The starting design is a nanobody that rests on its target, heat shock protein HslJ from Pseudoxanthobacter soli, mainly through CDR3.

Target sequence: MAGGGGLDGNWRIVDVDGKPVPKDSGLKITFKDATISGFAGCNTFKGPYMFHGTGAQTVAVGPLRTTRKACAAPVMALETAILRDVGTAHQINRADDGSVVFTNETGKITLRIEQVFD

Starting nanobody: EVQLVESGGGLVQPGGSLRLSCAASGFTISLAALAWFRQAPGKEREGVSGIDAVDGSTYYADSVKGRFTISSDNAKNTVYLQMNSLRPEDTAVYYCARVVFTIFGDLRPDEFAYWGKGTLVTVSS

The two are predicted to dock like this:
């Protein structure tokens, strides 16, 4: 089953745990072929995802595999937050402004992403 | 809702055996990777053993290698830790957790989520 949800394409990460990230950060997420992938600051990552249930909002994200580079501690801390927020996503929804938000099982918005065409 | 529930802990004499169970709900373990951690009083939580059902690989900390065996039963959606030749230094609360991401590959707690409440293992005369 395809990943679903109409999310296929490239997205810029614009907010992590309520903190905006710079426009030129390079932090990104791609949805394609039931795979969520991207760049979290030091490493690239990928893993399977699928929407399930009667609503297309609920998602299951499988284990994320990454490249194994080490970077400076602040870069690794932000990367860890991004990877956790992707890997524990419970819902992925469009907001009124066209951005997409990730919500964990406790109902907290953890990531915000904006579509890019590049 | 993703939940992991540990059971099987108890009091056992040195040299004895215990089998811990980690029952999963809200996901299928055959598409996941899980690990056992333990935390002794006054110490940091440490990785004990892990199993990746996707590629079939297993991991054991050096301190338990040869004594502990991790396994899974997909039909029961449960992961087991068979602990043999137990020593007093194995005394700890044992936790089960699911892999969220893997950067370092050495069972770091910050790469895991959905921790169970733990099950106490006491190895004592």
């Amino acid at each position: 089953m395809a990943g679903g949800g109409g999310l296929d394409g490239n997205w810029r990460i614009v907010d992590v745990d309520g903190k905006p990230v710079p426009k030129d950060s390079g932090l990104k997420i791609t949805f394609k072929d039931a795979t969520i992938s991207g760049f979290a600051g030091c490493n690239t990552f990928k893993g399977p995802y699928m929407f399930h249930g009667t609503g297309a909002q609920t998602v299951a994200v499988g284990p994320l595999r990454t490249t194994r580079k080490a970077c400076a501690a602040p870069v690794m801390a932000l990367e860890t937050a991004i990877l956790r927020d992707v890997g524990t996503a419970h819902q992925i929804n469009r907001a009124d402004d066209g951005s997409v938000v990730f919500t964990n099982e406790t109902g907290k918005i953890t990531l915000r992403i904006e579509q890019v065409f590049d | 809702e993703v939940q992991l529930v540990e059971s099987g802990g108890g009091l056992v004499q040195p040299g004895g055996s215990l089998r811990l169970s980690c029952a999963a709900s809200g996901f299928t373990i055959s598409l996941a990777a899980l690990a056992w951690f333990r935390q002794a009083p006054g110490k940091e939580r440490e990785g004990v053993s892990g199993i990746d059902a996707v590629d079939g690989s297993t991991y054991y900390a050096d301190s338990v290698k040869g004594r502990f065996t991790i396994s899974s039963d997909n039909a029961k959606n449960t992961v087991y830790l068979q602990m043999n030749s137990l020593r007093p230094e194995d005394t700890a609360v044992y936790y089960c957790a699911r892999v969220v991401f893997t950067i370092f590959g050495d069972l770091r707690p910050d790469e895991f989520a959905y921790w169970g409440k733990g099950t106490l293992v006491t190895v004592s005369s």

Numbering runs sequentially along each chain, not by an antibody scheme. The nanobody's V100 and T102 form backbone hydrogen bonds with the target's loop residue L64, while its V100 and F101 lean on a helix around target R84. In CDR2, D52 forms a salt bridge with target R65.

All structures and outcomes here are computed predictions, not laboratory measurements. Each design makes swaps in the nanobody and is compared with the template, the best design so far.

## Design 1: position 31

Q: What does L31→F in CDR1 do?

A: The modelled interface improves, and this becomes the template. Leucine only grazes target P63, whereas phenylalanine lies against P48, Y49, M50, A60, V61 and G62. The broad ring probably covers this largely nonpolar strand patch well enough to outweigh a few lost CDR3 contacts.

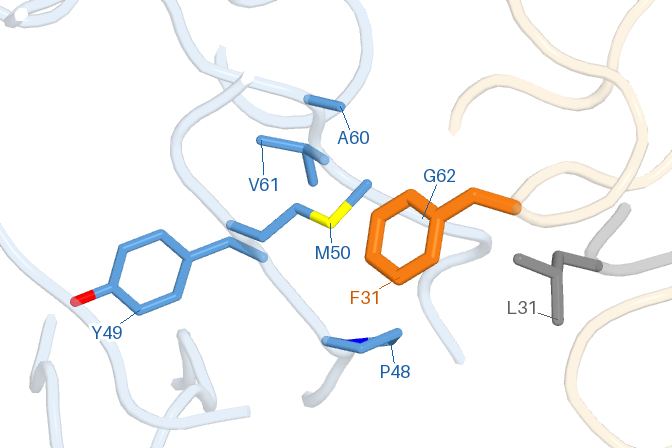
L31→F beside target P48–M50 and A60–G62, with the old side chain gray, the new one orange and target residues blue. Dashes in these pictures mark polar contacts in a single prediction; the text counts only contacts that most of the models share.

## Design 2: positions 31 and 100

Q: What happens with F31→I plus V100→Q in CDR3?

A: The modelled interface deteriorates sharply, leaving no reliable pose. The ring leaves the strand patch, and a polar amide replaces the valine against target R84, G87 and T88. Either could be responsible.

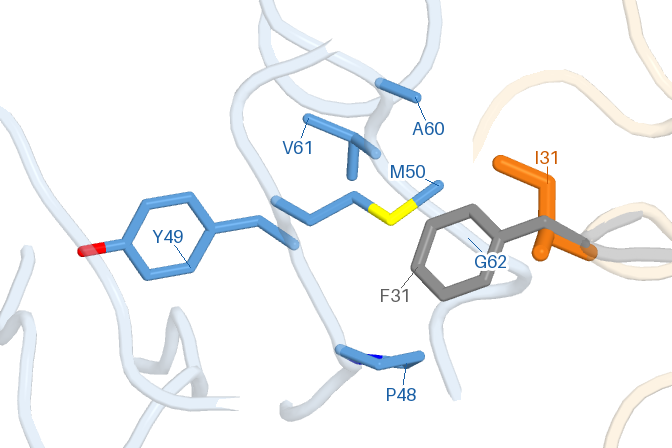
F31→I, overlaid on the template's pose, near target P48–M50 and A60–G62.

## Design 3: positions 31 and 54

Q: How does F31→L fare alongside V54→I in CDR2?

A: The modelled interface deteriorates. Isoleucine meets target P63 as valine did, but leucine merely brushes M50 and P63. Uncovering the strand patch is the likelier cause.

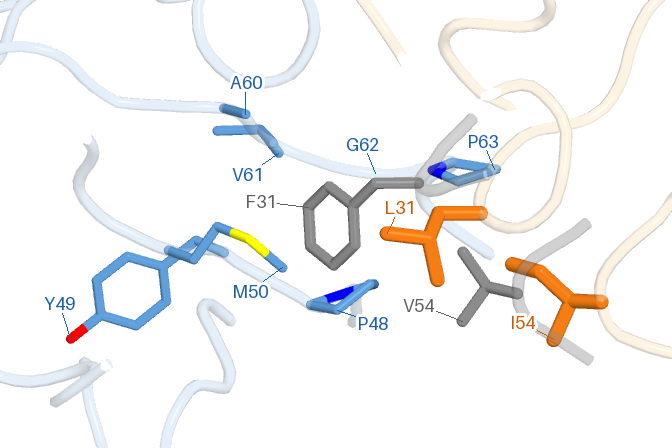
F31→L and V54→I with target P48–M50 and A60–P63.

## Design 4: position 105

Q: What comes of G105→S in CDR3?

A: The modelled interface holds level, so the template stays. Serine hydrogen-bonds to target R68, which glycine hardly reaches, but packing on target P63 and T80 slips elsewhere. The gains and losses may cancel.

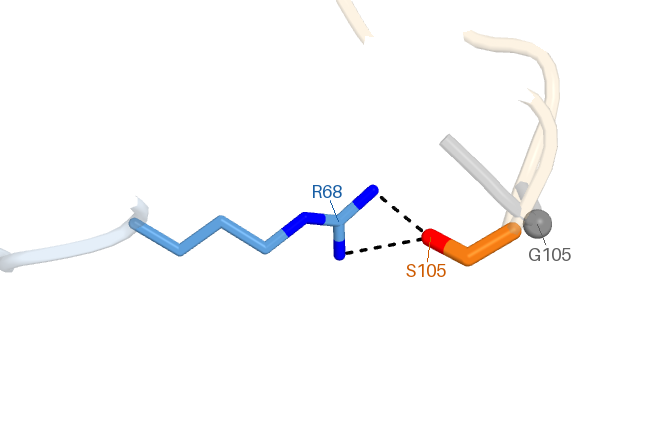
G105→S beside target R68.

## Design 5: positions 31 and 114

Q: What about F31→Y with Y114→Q in CDR3?

A: The modelled interface deteriorates badly, and no pose is dependable. One swap adds a hydroxyl at the strand patch, and the other removes a ring lightly touching target T88 and E105. This design cannot separate their effects.

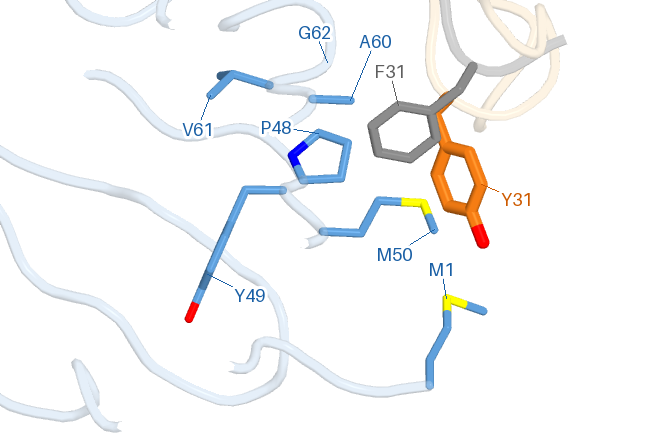
F31→Y near target P48–M50 and A60–G62.

## Design 6: position 100

Q: What does V100→L change?

A: The modelled interface is about the same, and the swap is not kept. Leucine packs on target R84, G87 and T88 just as valine does, and the backbone bond to L64 returns. This spot appears to accept either aliphatic side chain.

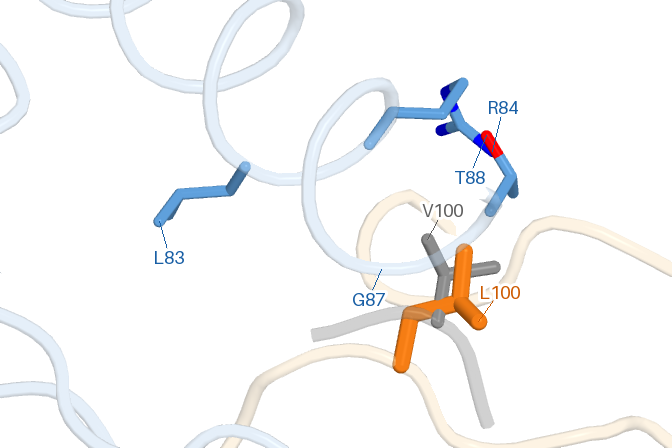
V100→L against target L83, R84, G87 and T88.

## Design 7: positions 54 and 112

Q: How do V54→W and CDR3's F112→D play out?

A: Together they make the modelled interface deteriorate steeply, with no trustworthy pose. Tryptophan may crowd target P63, where valine fits. Alternatively, losing the ring at 112 may unsettle a stretch that hydrogen-bonds to target R84 through the backbone.

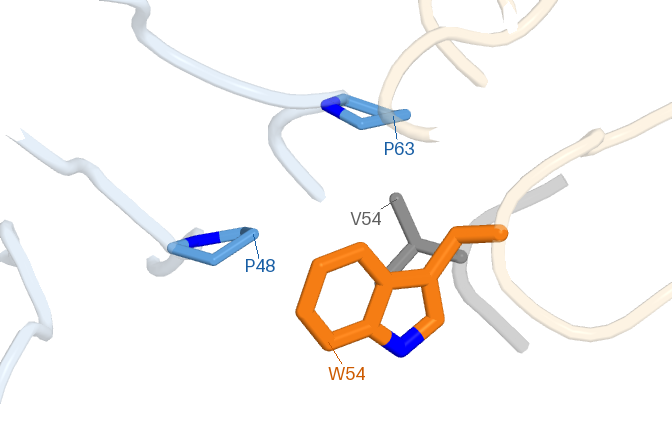
V54→W, overlaid on the template's pose, near target P48 and P63.

## Design 8: position 98

Q: What follows from R98→V at the base of CDR3?

A: A large deterioration of the modelled interface follows, and the pose becomes uncertain. Arginine only skims target V61, so its contacts do not explain this. It may help hold CDR3 in shape.

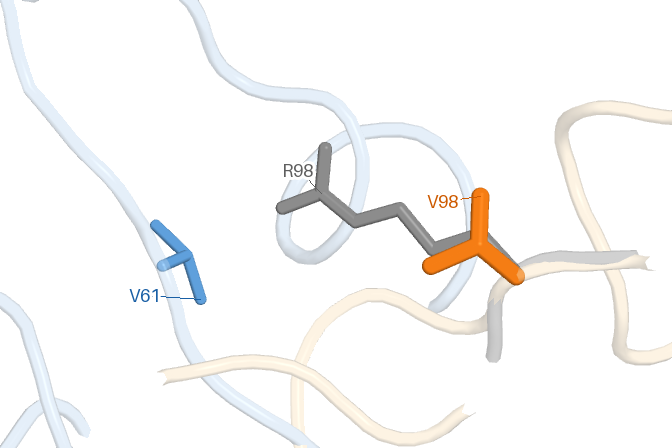
R98→V, overlaid on the template's pose, near target V61.

## Design 9: position 31

Q: What is the effect of F31→G?

A: The modelled interface deteriorates drastically, without a credible pose. Glycine has no side chain to cover the strand patch, which suggests that the ring anchors the complex.

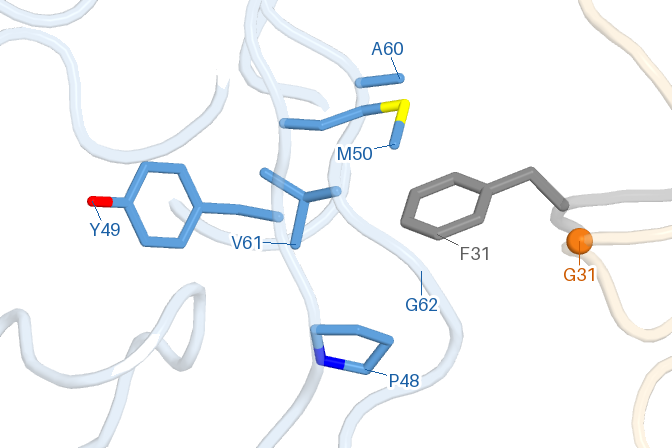
F31→G beside target P48–M50 and A60–G62.

## Design 10: positions 33 and 98

Q: What if A33→V in CDR1 is paired with R98→K?

A: The modelled interface deteriorates severely, and the nanobody finds no convincing placement. Valine adds bulk where alanine meets target P63, while lysine keeps arginine's charge but not its flat hydrogen-bonding group. Neither can be singled out.

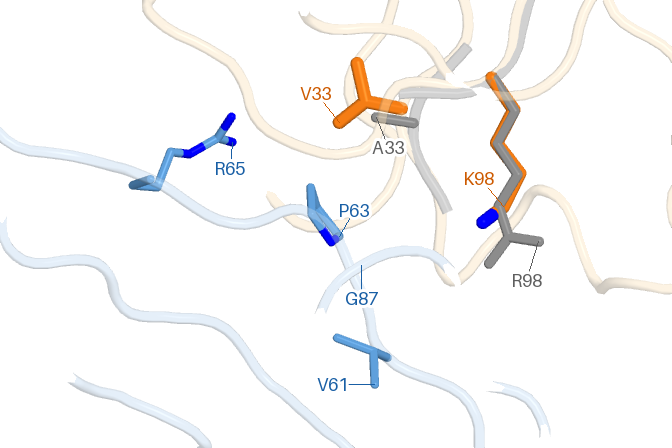
A33→V and R98→K with target V61, P63, R65 and G87.

## Design 11: position 31

Q: What does F31→Y do alone?

A: The modelled interface deteriorates greatly. Of phenylalanine's partners, tyrosine retains only target M50. The added hydroxyl seems to suit this patch poorly.

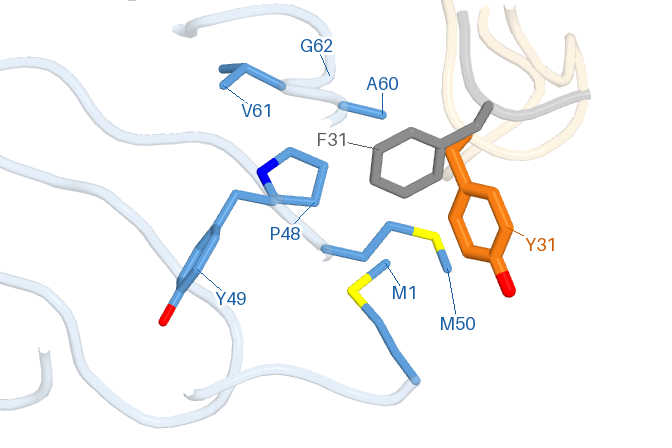
F31→Y among target P48–M50 and A60–G62.

## Design 12: positions 101 and 110

Q: How does CDR3 respond to F101→V with D110→E?

A: The modelled interface improves, giving a new template. Position 101 trades target L64, T80 and L83 for T66. The longer glutamate reaches T80 and keeps the backbone hydrogen bond to R84, and the nanobody's V100 regains its backbone bond to L64. The loop may sit more comfortably, though neither swap can claim the credit alone.

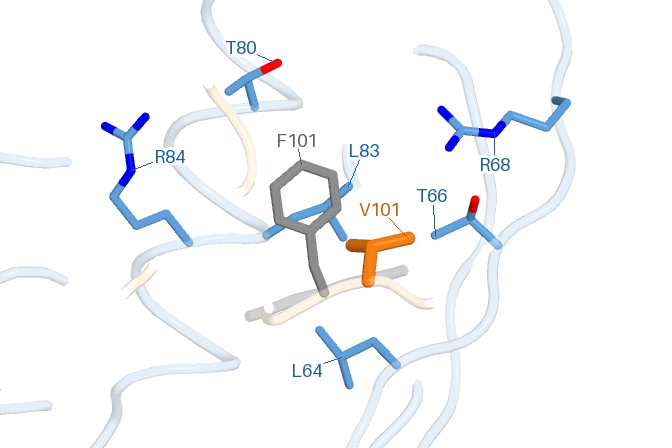
F101→V with target L64, T66, R68, T80, L83 and R84.

## Design 13: position 31

Q: How does F31→L fare in this template?

A: The modelled interface deteriorates markedly. Leucine holds only target M50 and A60, and a new hydrogen bond from the nanobody's T28 to target H52 does not compensate. Being nonpolar is apparently not enough here.

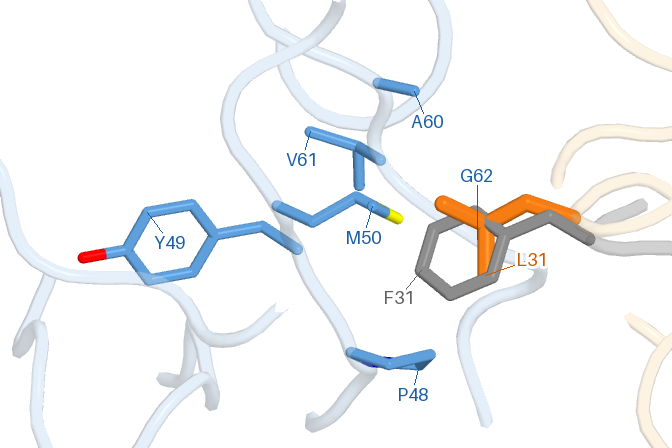
F31→L beside target P48–M50 and A60–G62.

## Design 14: position 99

Q: What results from V99→A in CDR3?

A: The modelled interface improves, and the swap joins the template. Neither residue steadily touches the target, so the effect is probably indirect, with a smaller side chain letting CDR3 resettle. The nanobody's V100, T102 and F104 gain packing on target L83, R65 and R68 respectively, although its D52 loses the salt bridge to R65.

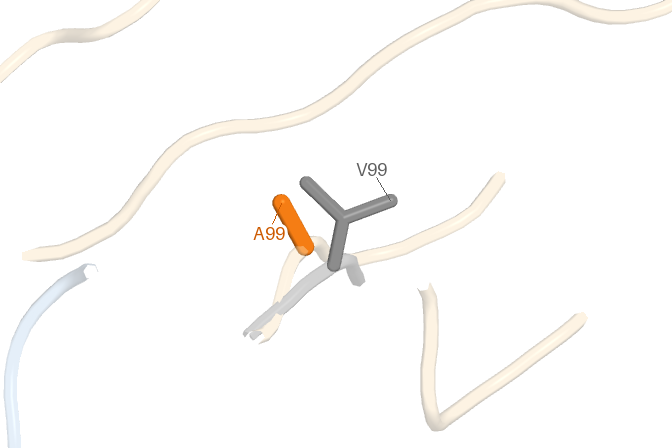
V99→A, with no target residue near enough to draw.

## Design 15: positions 31 and 104

Q: What happens when F31→Y accompanies F104→Y in CDR3?

A: The modelled interface deteriorates. Y104 keeps the packing on target R68 and adds a hydrogen bond to the backbone of T66, but Y31 only grazes G62 and P63. Given design 11, position 31 is the main suspect.

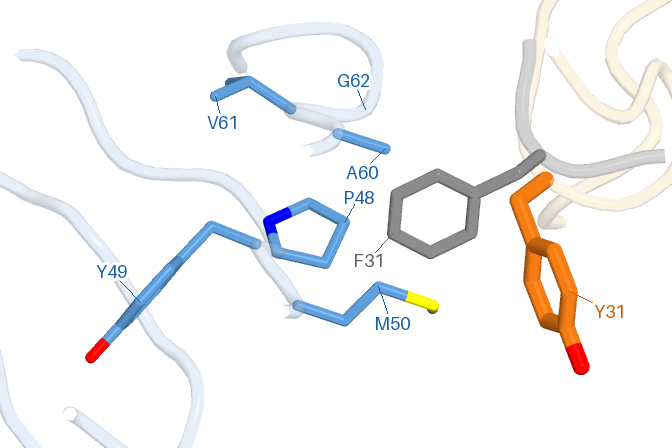
F31→Y near target P48–M50 and A60–G62.

## Design 16: positions 55 and 104

Q: What do D55→F in CDR2 and F104→Q do together?

A: They improve the modelled interface, and both enter the template. Position 55 exchanges a salt bridge with target R65 for packing on P63 and R65, plausibly because a ring suits proline and arginine's long stem. Position 104 exchanges packing on R68 for a hydrogen bond to the backbone of T66. Their separate contributions are unknown.

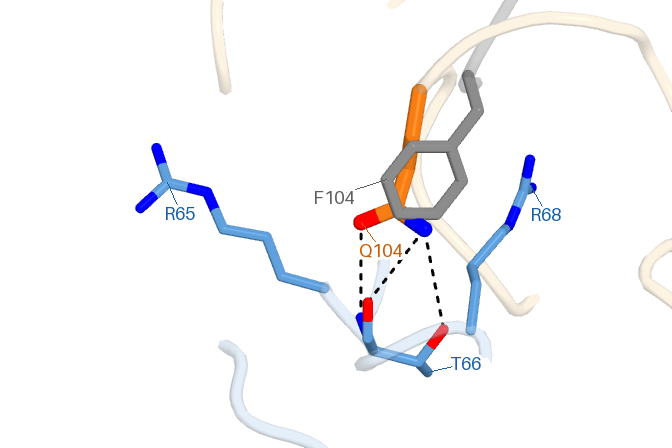
F104→Q with target R65, T66 and R68.

## Design 17: positions 31 and 105

Q: What comes of F31→Y with G105→N?

A: The modelled interface deteriorates. Tyrosine covers most of the strand patch this time and hydrogen-bonds to the backbone of target Y49, so poor coverage is not the explanation. Asparagine just brushes target R68, and the nanobody's Q104 loses its bond to T66. Either swap may contribute.

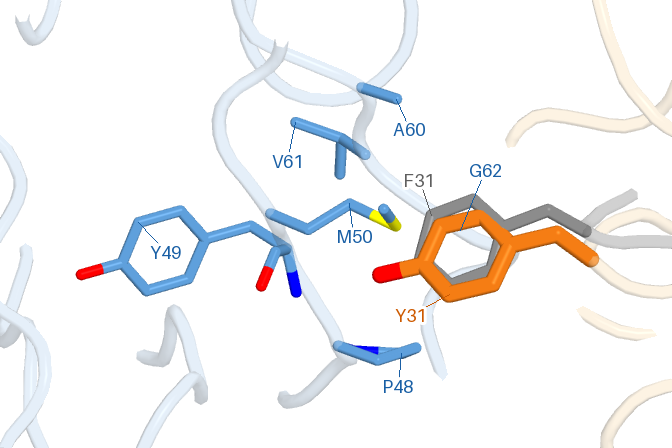
F31→Y against target P48–M50 and A60–G62.

## Design 18: positions 108 and 112

Q: How do R108→M and F112→D fare in CDR3?

A: The modelled interface deteriorates heavily, with no secure pose. Methionine removes a like-charge pairing with target R68, but replaces an arginine that also packs there. F112 scarcely touches target R84, yet F112→D also features in design 7, hinting at a structural role that neither design isolates.

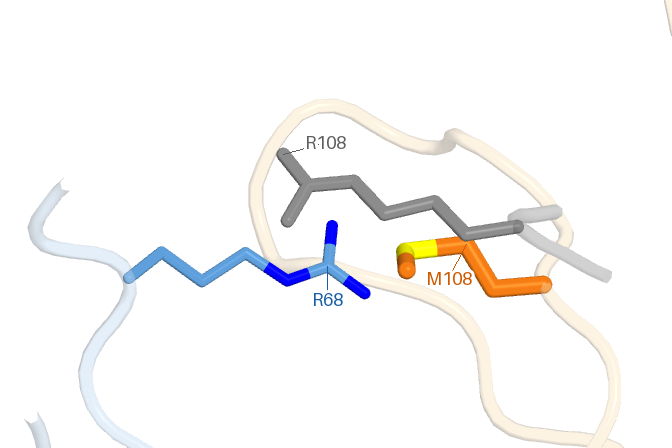
R108→M, overlaid on the template's pose, near target R68.

## The resulting nanobody

Design 16 is the best overall, with a confidently predicted interface that is far better than the starting one. It carries L31→F, D55→F, V99→A, F101→V, F104→Q and D110→E.

Final sequence: EVQLVESGGGLVQPGGSLRLSCAASGFTISFAALAWFRQAPGKEREGVSGIDAVFGSTYYADSVKGRFTISSDNAKNTVYLQMNSLRPEDTAVYYCARAVVTIQGDLRPEEFAYWGKGTLVTVSS

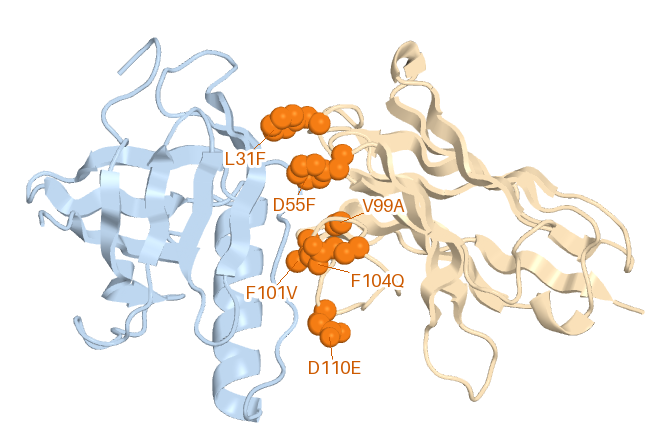
The final complex, with the target pale blue, the nanobody pale orange and side chains that differ from the start as orange spheres.

## What HslJ wants

Above all, the predictions favor phenylalanine at nanobody position 31, covering target P48–M50 and A60–G62. Leucine, glycine and tyrosine each do worse as single swaps. Next door, target P63 is met by nonpolar side chains at nanobody positions 33, 54 and 55.

In CDR3, they favor backbone hydrogen bonds from positions 100 and 102 to target L64, valine or leucine at 100 against the helix, and a small alanine at 99. V101 with E110, and F55 with Q104, are supported only as pairs. R98 is worth keeping, and in the final model it hydrogen-bonds to the backbone of target G87.

The predictions argue against replacing F31 or R98 and, less firmly because those swaps come in pairs, against extra bulk at 33 or 54, glutamine at 100 and aspartate at 112. Salt bridges to target R65 appear dispensable, and an added hydrogen bond alone does not ensure a better modelled interface.